Designing a minibinder against a DUF1694 domain protein

The target was the DUF1694 domain-containing protein from Bacillus thermotolerans.

Target sequence: MRRLKLVFEQLTDTSPIEPQEYLGMHREQIEGVLTAKQIYKEQGKKEVEGWVSLIKEGEMRLSSDLDYTYLTPYIHLAIQYHIPYLLVDHDESETNVGLVVAHSRPVDKRSIWLQEENQLS

Starting binder: NRILELLKEKEKYYEKNPEKRPLAKFVSFIFKILEDYERFKRKYKSEEEREKQRKAFYDLAELAYKVSLKEYGEEFKEEMEEVKKLAEEFLNQ

This is the structural model for those sequences.
């Protein structure tokens, strides 16, 4: 029966976060994320610069499905900070993530999304 | 593709020589830029869009050169100029 196959999959694939969701990086590695929508709105450049400035060993990944001219400002930051980058093929319907900055080891950062400008107190 | 093979060989050579490892990193960025250009150049059909895309890749290669020259100094300028000329040749095909 297929029940044993499901148990095996749970034991070997226990993460609710698929690698494709974060362009092939594990959630615990993530310093910061931009959605495709945010990239097309040209948002988060200062935040991305902050994220890449914190990477000692890590990388930037970007969706290959996005218009390259919208990616270049973020690629510029990776080059400026000497961080390797990779354009990743993925199924666009599987994730809205367009850019990831990730460490090569787990950091378990809690807040990885672009925050609203007005955090009112 | 012949230019891409030459760049890969240069990257390996520089990486083996501790004194020239900064050049390996620069060549790696150039290789990545050109590899991405090959991947994206078929995506756009109008000549205007293709020229805009080519300029974006050229500007990235120029940025990689300027950043590397600033970081590693002019000691490697001649070797980096050769690599940049290969990149320009590749993009003008």
């Amino acid at each position: 029966m297929r029940r044993l196959k499901l148990v095996f999959e749970q034991l070997t694939d226990t993460s609710p976060i698929e690698p494709q969701e974060y362009l092939g990086m594990h959630r615990e590695q993530i310093e910061g994320v931009l959605t495709a929508k945010q990239i097309y709105k040209e948002q988060g450049k200062k935040e991305v610069e902050g994220w890449v400035s914190l990477i000692k060993e890590g990388e930037m990944r970007l969706s290959s499905d996005l218009d390259y001219t919208y990616l270049t400002p973020y690629i510029h930051l990776a080059i400026q900070y000497h961080i390797p980058y990779l354009l990743v093929d993925h199924d666009e319907s599987e994730t809205n993530v367009g850019l990831v900055v990730a460490h090569s080891r787990p950091v378990d950062k809690r807040s990885i999304w672009l925050q609203e400008e007005n955090q009112l107190s | 593709n012949r230019i891409l093979e030459l760049l890969k060989e240069k990257e390996k050579y520089y990486e083996k020589n501790p004194e020239k490892r900064p050049l390996a990193k620069f060549v790696s960025f150039i290789f990545k830029i050109l590899e991405d250009y090959e991947r994206f150049k078929r995506k756009y059909k109008s000549e205007e869009e293709r020229e805009k895309q080519r300029k974006a890749f050229y500007d990235l290669a120029e940025l990689a050169y300027k950043v590397s020259l600033k970081e590693y100094g002019e000691e490697f300028k001649e070797e980096m100029e050769e690599v940049k000329k290969l990149a320009e040749e590749f993009l003008n095909q």

All structures and binding changes here were computed, not measured, and reflect how a predictive model scored each variant's interface.

Step 1. The binder received Asp36Arg, Phe40Lys and Lys52Pro. Asp36 had touched the target's Leu87, Phe40 its Ser64, Tyr68 and Leu87, and Lys52 its Thr69. The variant was predicted to bind far worse and was dropped. It could not be placed reliably on the target. Positive charges beside a greasy patch, or a proline disrupting helix 3, could have been responsible.

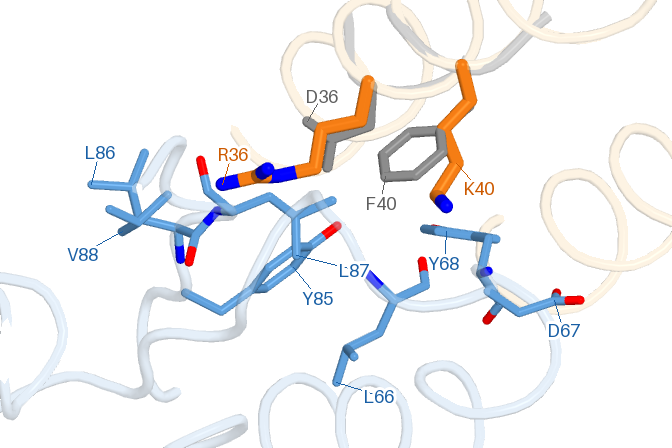
Asp36Arg and Phe40Lys overlaid on the earlier pose near target Tyr68 and Leu87, with old side chains gray, new ones orange and target residues blue. Here and below, any dashes link polar atoms that lie close in one sampled model; the text goes by what most predictions agree on, which may be fewer bonds.

Step 2. Phe29Leu shrank a helix 2 residue that had rested against the target's Ile79, His82, Ile83 and Tyr85. The modelled interface improved, making this the current lead. Leu29 kept only Ile79, but the binder's Lys32 gained a hydrogen bond to the backbone of target Tyr85. The smaller side chain may have let the helix settle better.

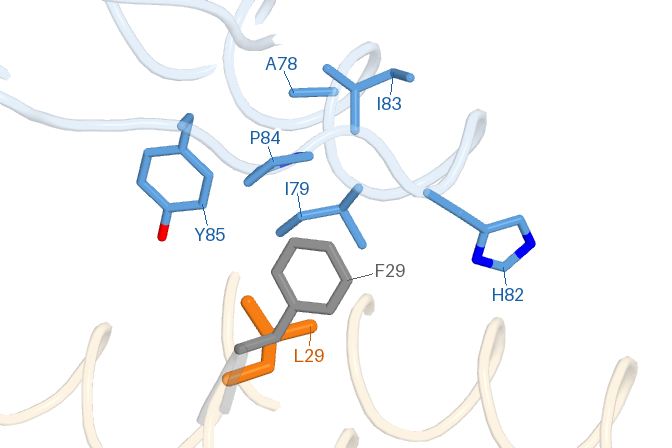
Phe29Leu beside target Ile79, His82, Ile83 and Tyr85.

Step 3. Lys32Gln, Leu63Thr and Lys84Phe came together. Lys32 had bonded to target Tyr85, Leu63 had touched target His76 and Ile79, and Lys84 had no lasting contact. Predicted affinity was higher, and all three edits entered the current lead. Gln32 preserved the backbone bond, and Phe84 stayed clear of the target. Thr63 hydrogen-bonded to His76 while still touching Ile79, a plausible but unisolated benefit of having both a hydroxyl and a methyl group.

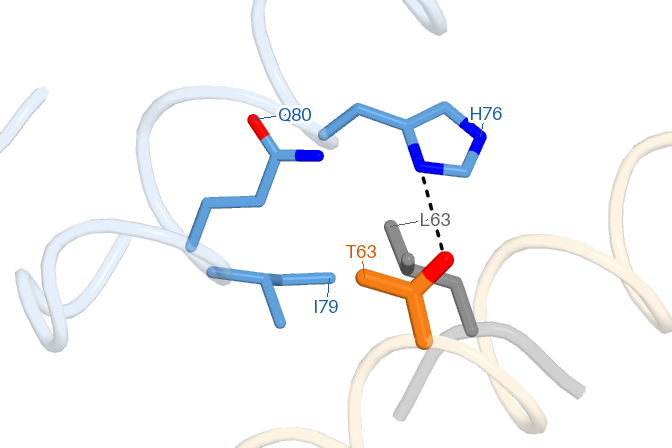
Leu63Thr with target His76, Ile79 and Gln80.

Step 4. Asp59Thr changed a helix 3 residue that had only grazed target His76. The variant was predicted to bind worse and was set aside. Thr59 pressed against His76, while the binder's Asp36 lost a hydrogen bond to target Tyr85. Threonine's weaker preference for helices may have outweighed the added contact.

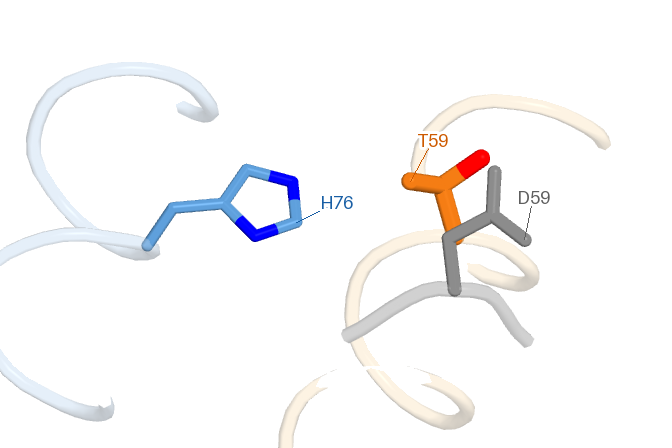
Asp59Thr next to target His76.

Step 5. The edits were Phe40Ala, Thr63Glu and Glu71Ala. Phe40 had lain against the target's Asp67, Tyr68 and Leu87, Thr63 against its His76 and Ile79, and Glu71 against its His82. Predicted affinity was essentially unchanged, so the current lead stood. Ala40 retained only Tyr68, Ala71 hardly reached His82, and Glu63 kept the His76 hydrogen bond. Either the lost contacts mattered little or Glu63 compensated.

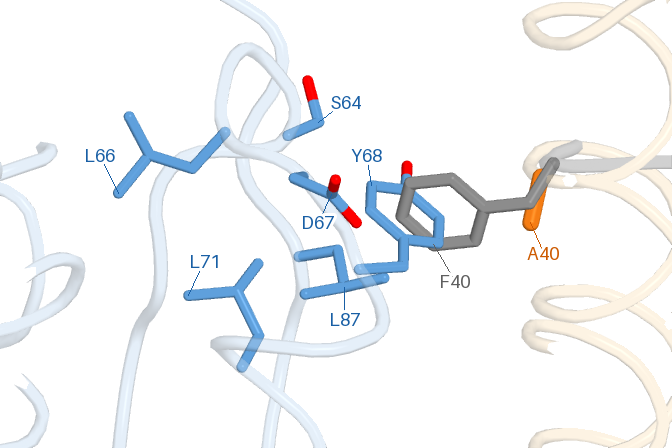
Phe40Ala facing target Asp67, Tyr68 and Leu87.

Step 6. Lys52Met removed a charge from a helix 3 residue that had just brushed target Tyr68. The modelled interface held level, and the edit was not kept. Methionine made equally faint contact, suggesting that this position was too peripheral for its charge to matter.

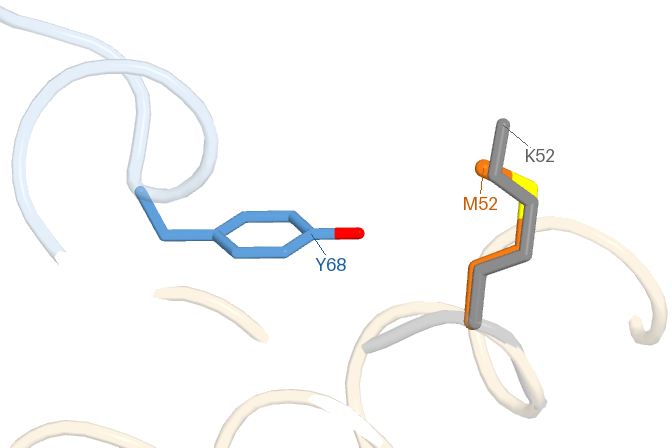
Lys52Met near target Tyr68.

Step 7. Gln32Lys, Phe40Leu and Lys43Leu altered helix 2. Gln32 had bonded to the target's Tyr85 backbone, Phe40 had covered its Asp67, Tyr68 and Leu87, and Lys43 had skimmed its Ser64. The combination was inferior by the score and was discarded. Lys32 lacked the backbone bond, Leu40 reached only Tyr68, and Leu43 remained marginal. Since alanine at 40 had been tolerated in step 5, a weakened grip around Tyr85 may have contributed.

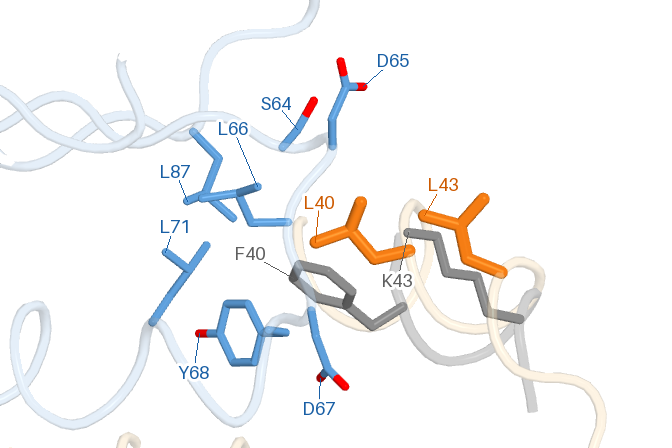
Phe40Leu and Lys43Leu near target Ser64, Tyr68 and Leu87.

Step 8. Leu29Met replaced a binder residue lying against target Ile79 and Tyr85. Predicted binding stayed about the same, and leucine remained. Methionine reached both partners, so a flexible hydrophobic chain of similar size apparently served equally well.

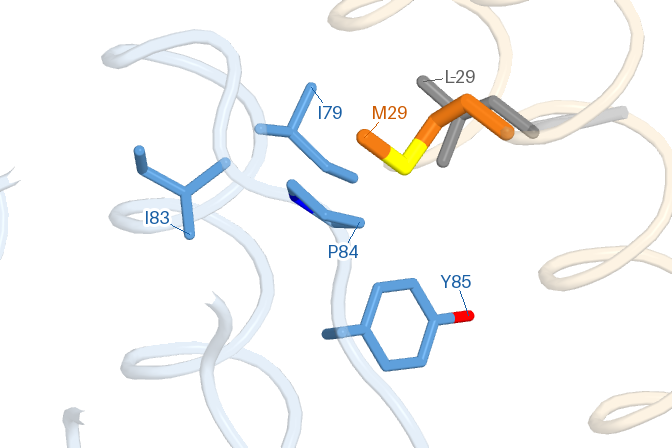
Leu29Met beside target Ile79 and Tyr85.

Step 9. Asp36Arg and Phe40Lys were combined with Thr63Lys. Asp36 had hydrogen-bonded to target Tyr85 and shared target Leu87 with Phe40, while Thr63 had bonded to target His76. The edits were predicted to destabilize the complex severely and were rejected. No dependable binding arrangement emerged, this time without a proline. That cast suspicion on the pair shared with step 1, which crowded positive charge around the binder's Arg39, although Lys63 may also have hurt.

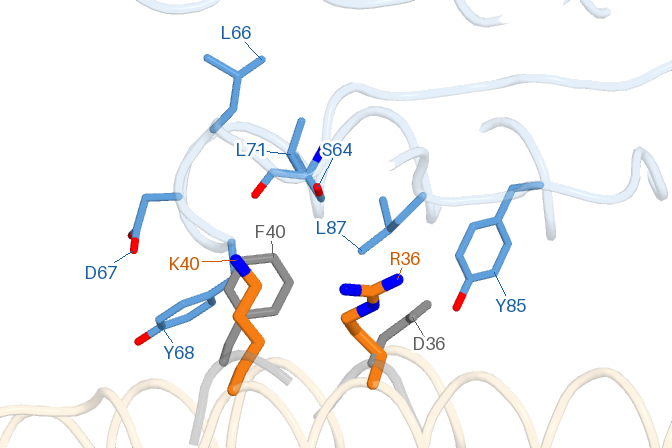
Phe40Lys and Asp36Arg overlaid on the earlier pose near target Tyr68, Tyr85 and Leu87.

Step 10. Tyr44Leu changed a binder loop residue that had hydrogen-bonded to target Asp67 and leaned on target Tyr68. The variant was comparable by the score and was not adopted. Leu44 kept only the Tyr68 contact, while the binder's Arg39 and Lys43 gained bonds to the target backbone, perhaps offsetting the lost one.

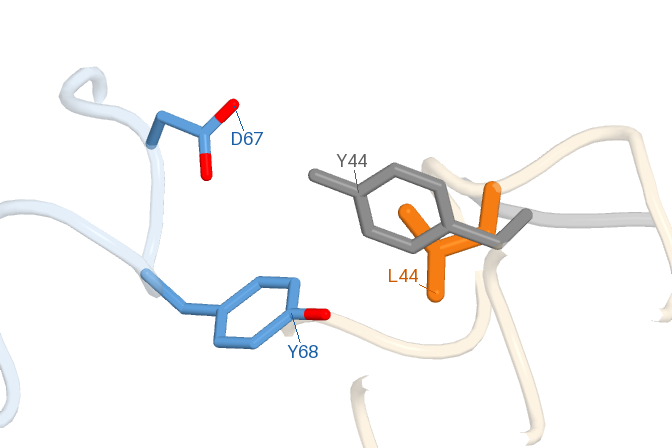
Tyr44Leu with target Asp67 and Tyr68.

Step 11. Asp36Ile, Phe40Trp and Thr63Leu made the binder greasier. Asp36 and Thr63 had bonded to target Tyr85 and His76, respectively, and Phe40 had touched target Asp67, Tyr68 and Leu87. The modelled interface deteriorated sharply, leaving the current lead in place. Ile36 and Leu63 kept their neighbours but could not hydrogen-bond through their side chains, and Trp40 lost Leu87. Extra hydrophobic bulk seemed a poor substitute for polar pairing.

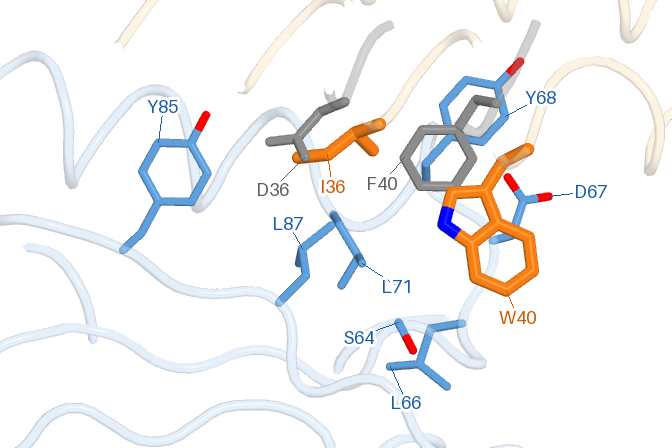
Phe40Trp and Asp36Ile near target Tyr68, Tyr85 and Leu87.

Step 12. Next came Ile33Leu, Ala64Tyr and Glu71Gln. Ile33 had contacted the target's Tyr85, Ala64 had grazed its Ile79, and Glu71 had touched its His82. Predicted affinity was much lower, and none was retained. Tyr64 met Ile79 and Gln71 bonded to His82, but the binder's Leu29, Gln32 and Leu33 all loosened against Tyr85. The bulky tyrosine may have wedged helix 2 away.

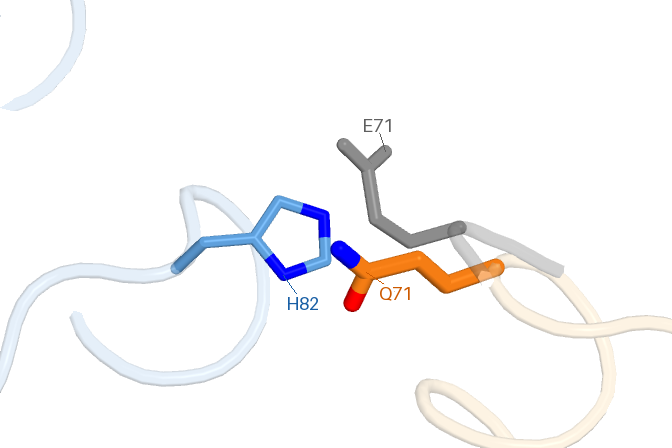
Glu71Gln beside target His82.

Step 13. Glu49Asp, Phe57Leu and Asp59Arg altered helix 3. Phe57 had rested on target Tyr68, while Glu49 and Asp59 had faintly touched target Tyr68 and His76, respectively. The variant was predicted to bind worse and was dropped. Asp49 and Arg59 made no persistent contact. Leu57 still met Tyr68, though perhaps less snugly than an aromatic ring.

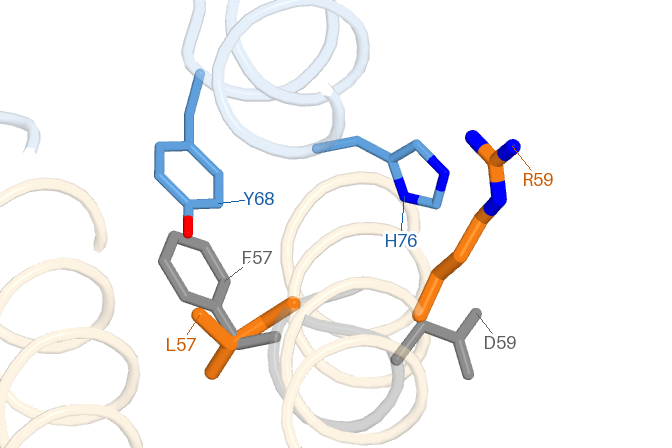
Phe57Leu and Asp59Arg with target Tyr68 and His76.

Step 14. The binder took Phe40Met, Lys52Arg and Leu60Phe. Phe40 had touched the target's Asp67, Tyr68 and Leu87, Lys52 had skimmed its Tyr68, and Leu60 had sat against its Thr72, Ile75 and His76. This set was far inferior by the score and was abandoned. Met40 kept Tyr68 and Leu87, Arg52 stayed peripheral, and Phe60 additionally reached Ile79. The contacts did not explain the drop, though a ring at 60 may have been too large.

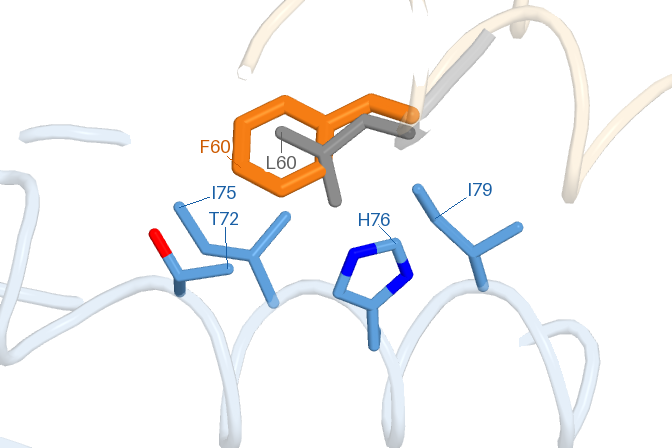
Leu60Phe against target Thr72, Ile75, His76 and Ile79.

Step 15. Lys25Arg and Lys52Leu accompanied Phe57Leu. Lys25 had no stable target partner, Lys52 had brushed target Tyr68, and Phe57 had lain against it. The modelled interface deteriorated, so the current lead stayed. Neither Arg25 nor Leu52 engaged the target, while Leu57 kept Tyr68. The echo of step 13 suggested, without isolating it, a cost for losing the ring at 57.

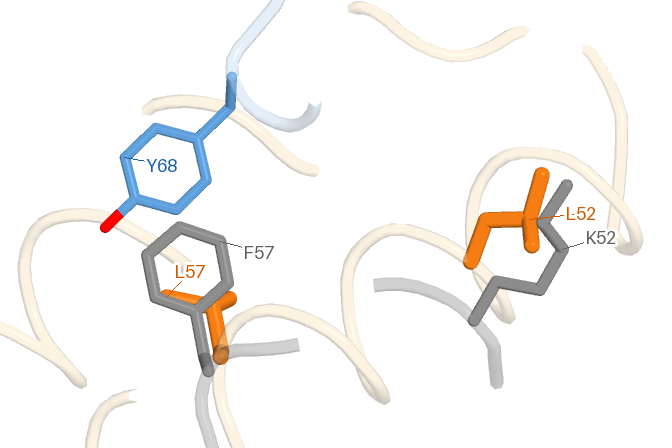
Phe57Leu and Lys52Leu near target Tyr68.

Step 16. Lys52Met, Phe57Trp and Leu60Val were tried together. Lys52 had grazed the target's Tyr68, Phe57 had pressed on it, and Leu60 had touched its Thr72, Ile75 and His76. The edits were predicted to stabilize the complex, and the variant became the current lead. Met52 made no lasting contact, Trp57 stayed on Tyr68, and Val60 traded His76 for Tyr68. Because Lys52Met alone had been neutral, the gain probably came from the broader ring, the smaller valine, or both.

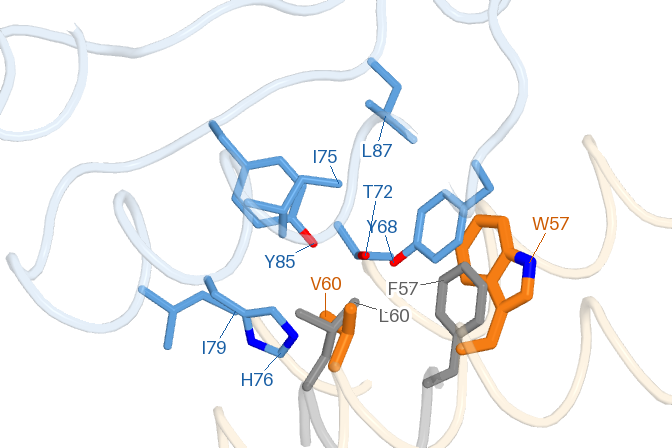
Leu60Val and Phe57Trp with target Tyr68, Thr72 and Ile75.

Step 17. Gln53Asp replaced a helix 3 residue that had hydrogen-bonded to target Asp67. Predicted affinity was lower, and glutamine stayed. Asp53 put a negative charge close to Asp67, so repulsion probably replaced a favorable bond.

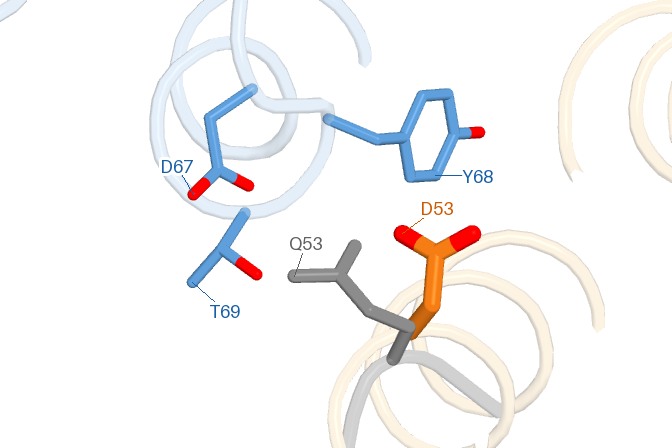
Gln53Asp beside target Asp67, Tyr68 and Thr69.

Step 18. The edits were Arg39Gln, Lys43Ile and Glu71Asn. Arg39 had formed a salt bridge with the target's Asp89 and bonded to its Leu87 backbone, Lys43 had bonded to its Ser64 backbone, and Glu71 to its His82. The variant was predicted to bind far worse and was rejected. Asn71 kept its bond, but Gln39 scarcely reached Ser64 and Ile43 lost contact. Losing the long, positive side chains was the likeliest cause.

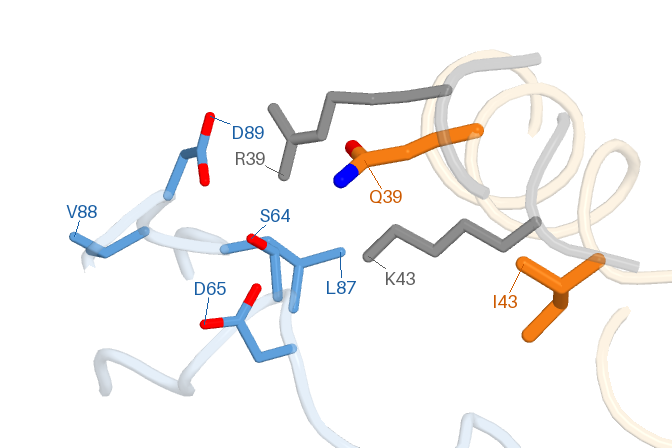
Arg39Gln and Lys43Ile near target Ser64, Leu87 and Asp89.

The best design came from step 16 and carried Phe29Leu, Lys32Gln, Lys52Met, Phe57Trp, Leu60Val, Leu63Thr and Lys84Phe. It was predicted to bind far better than the start, with a confidently modelled interface.

Final binder: NRILELLKEKEKYYEKNPEKRPLAKFVSLIFQILEDYERFKRKYKSEEEREMQRKAWYDVAETAYKVSLKEYGEEFKEEMEEVFKLAEEFLNQ

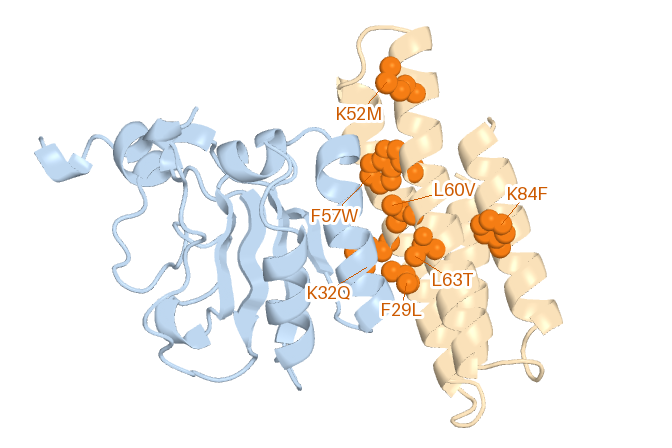
The final complex, with the target pale blue, the binder pale orange and side chains that differ from the start as orange spheres.

The predictions favored a closely fitted hydrophobic center with polar bonds around it, although many positions were changed only in groups. On helix 3, they favored an aromatic residue at 57 against target Tyr68, a compact hydrophobe at 60 against target Thr72 and Ile75, and hydrogen-bonding side chains at 53 and 63 for target Asp67 and His76. On helix 2, they favored leucine or methionine at 29 against target Ile79, Gln32 and Asp36 along the target's Tyr85 to Leu87 strand, and Arg39 and Lys43 reaching its Asp89 and backbone. Phe40 covered target Tyr68 and Leu87, though alanine was tolerated in one combination, and binder positions 44 and 52 accepted some change.

The predictions argued against negative charge at 53, threonine at 59, paired positive charges at 36 and 40, bulky rings at 60 or 64, and trading polar bonds for greasy contact.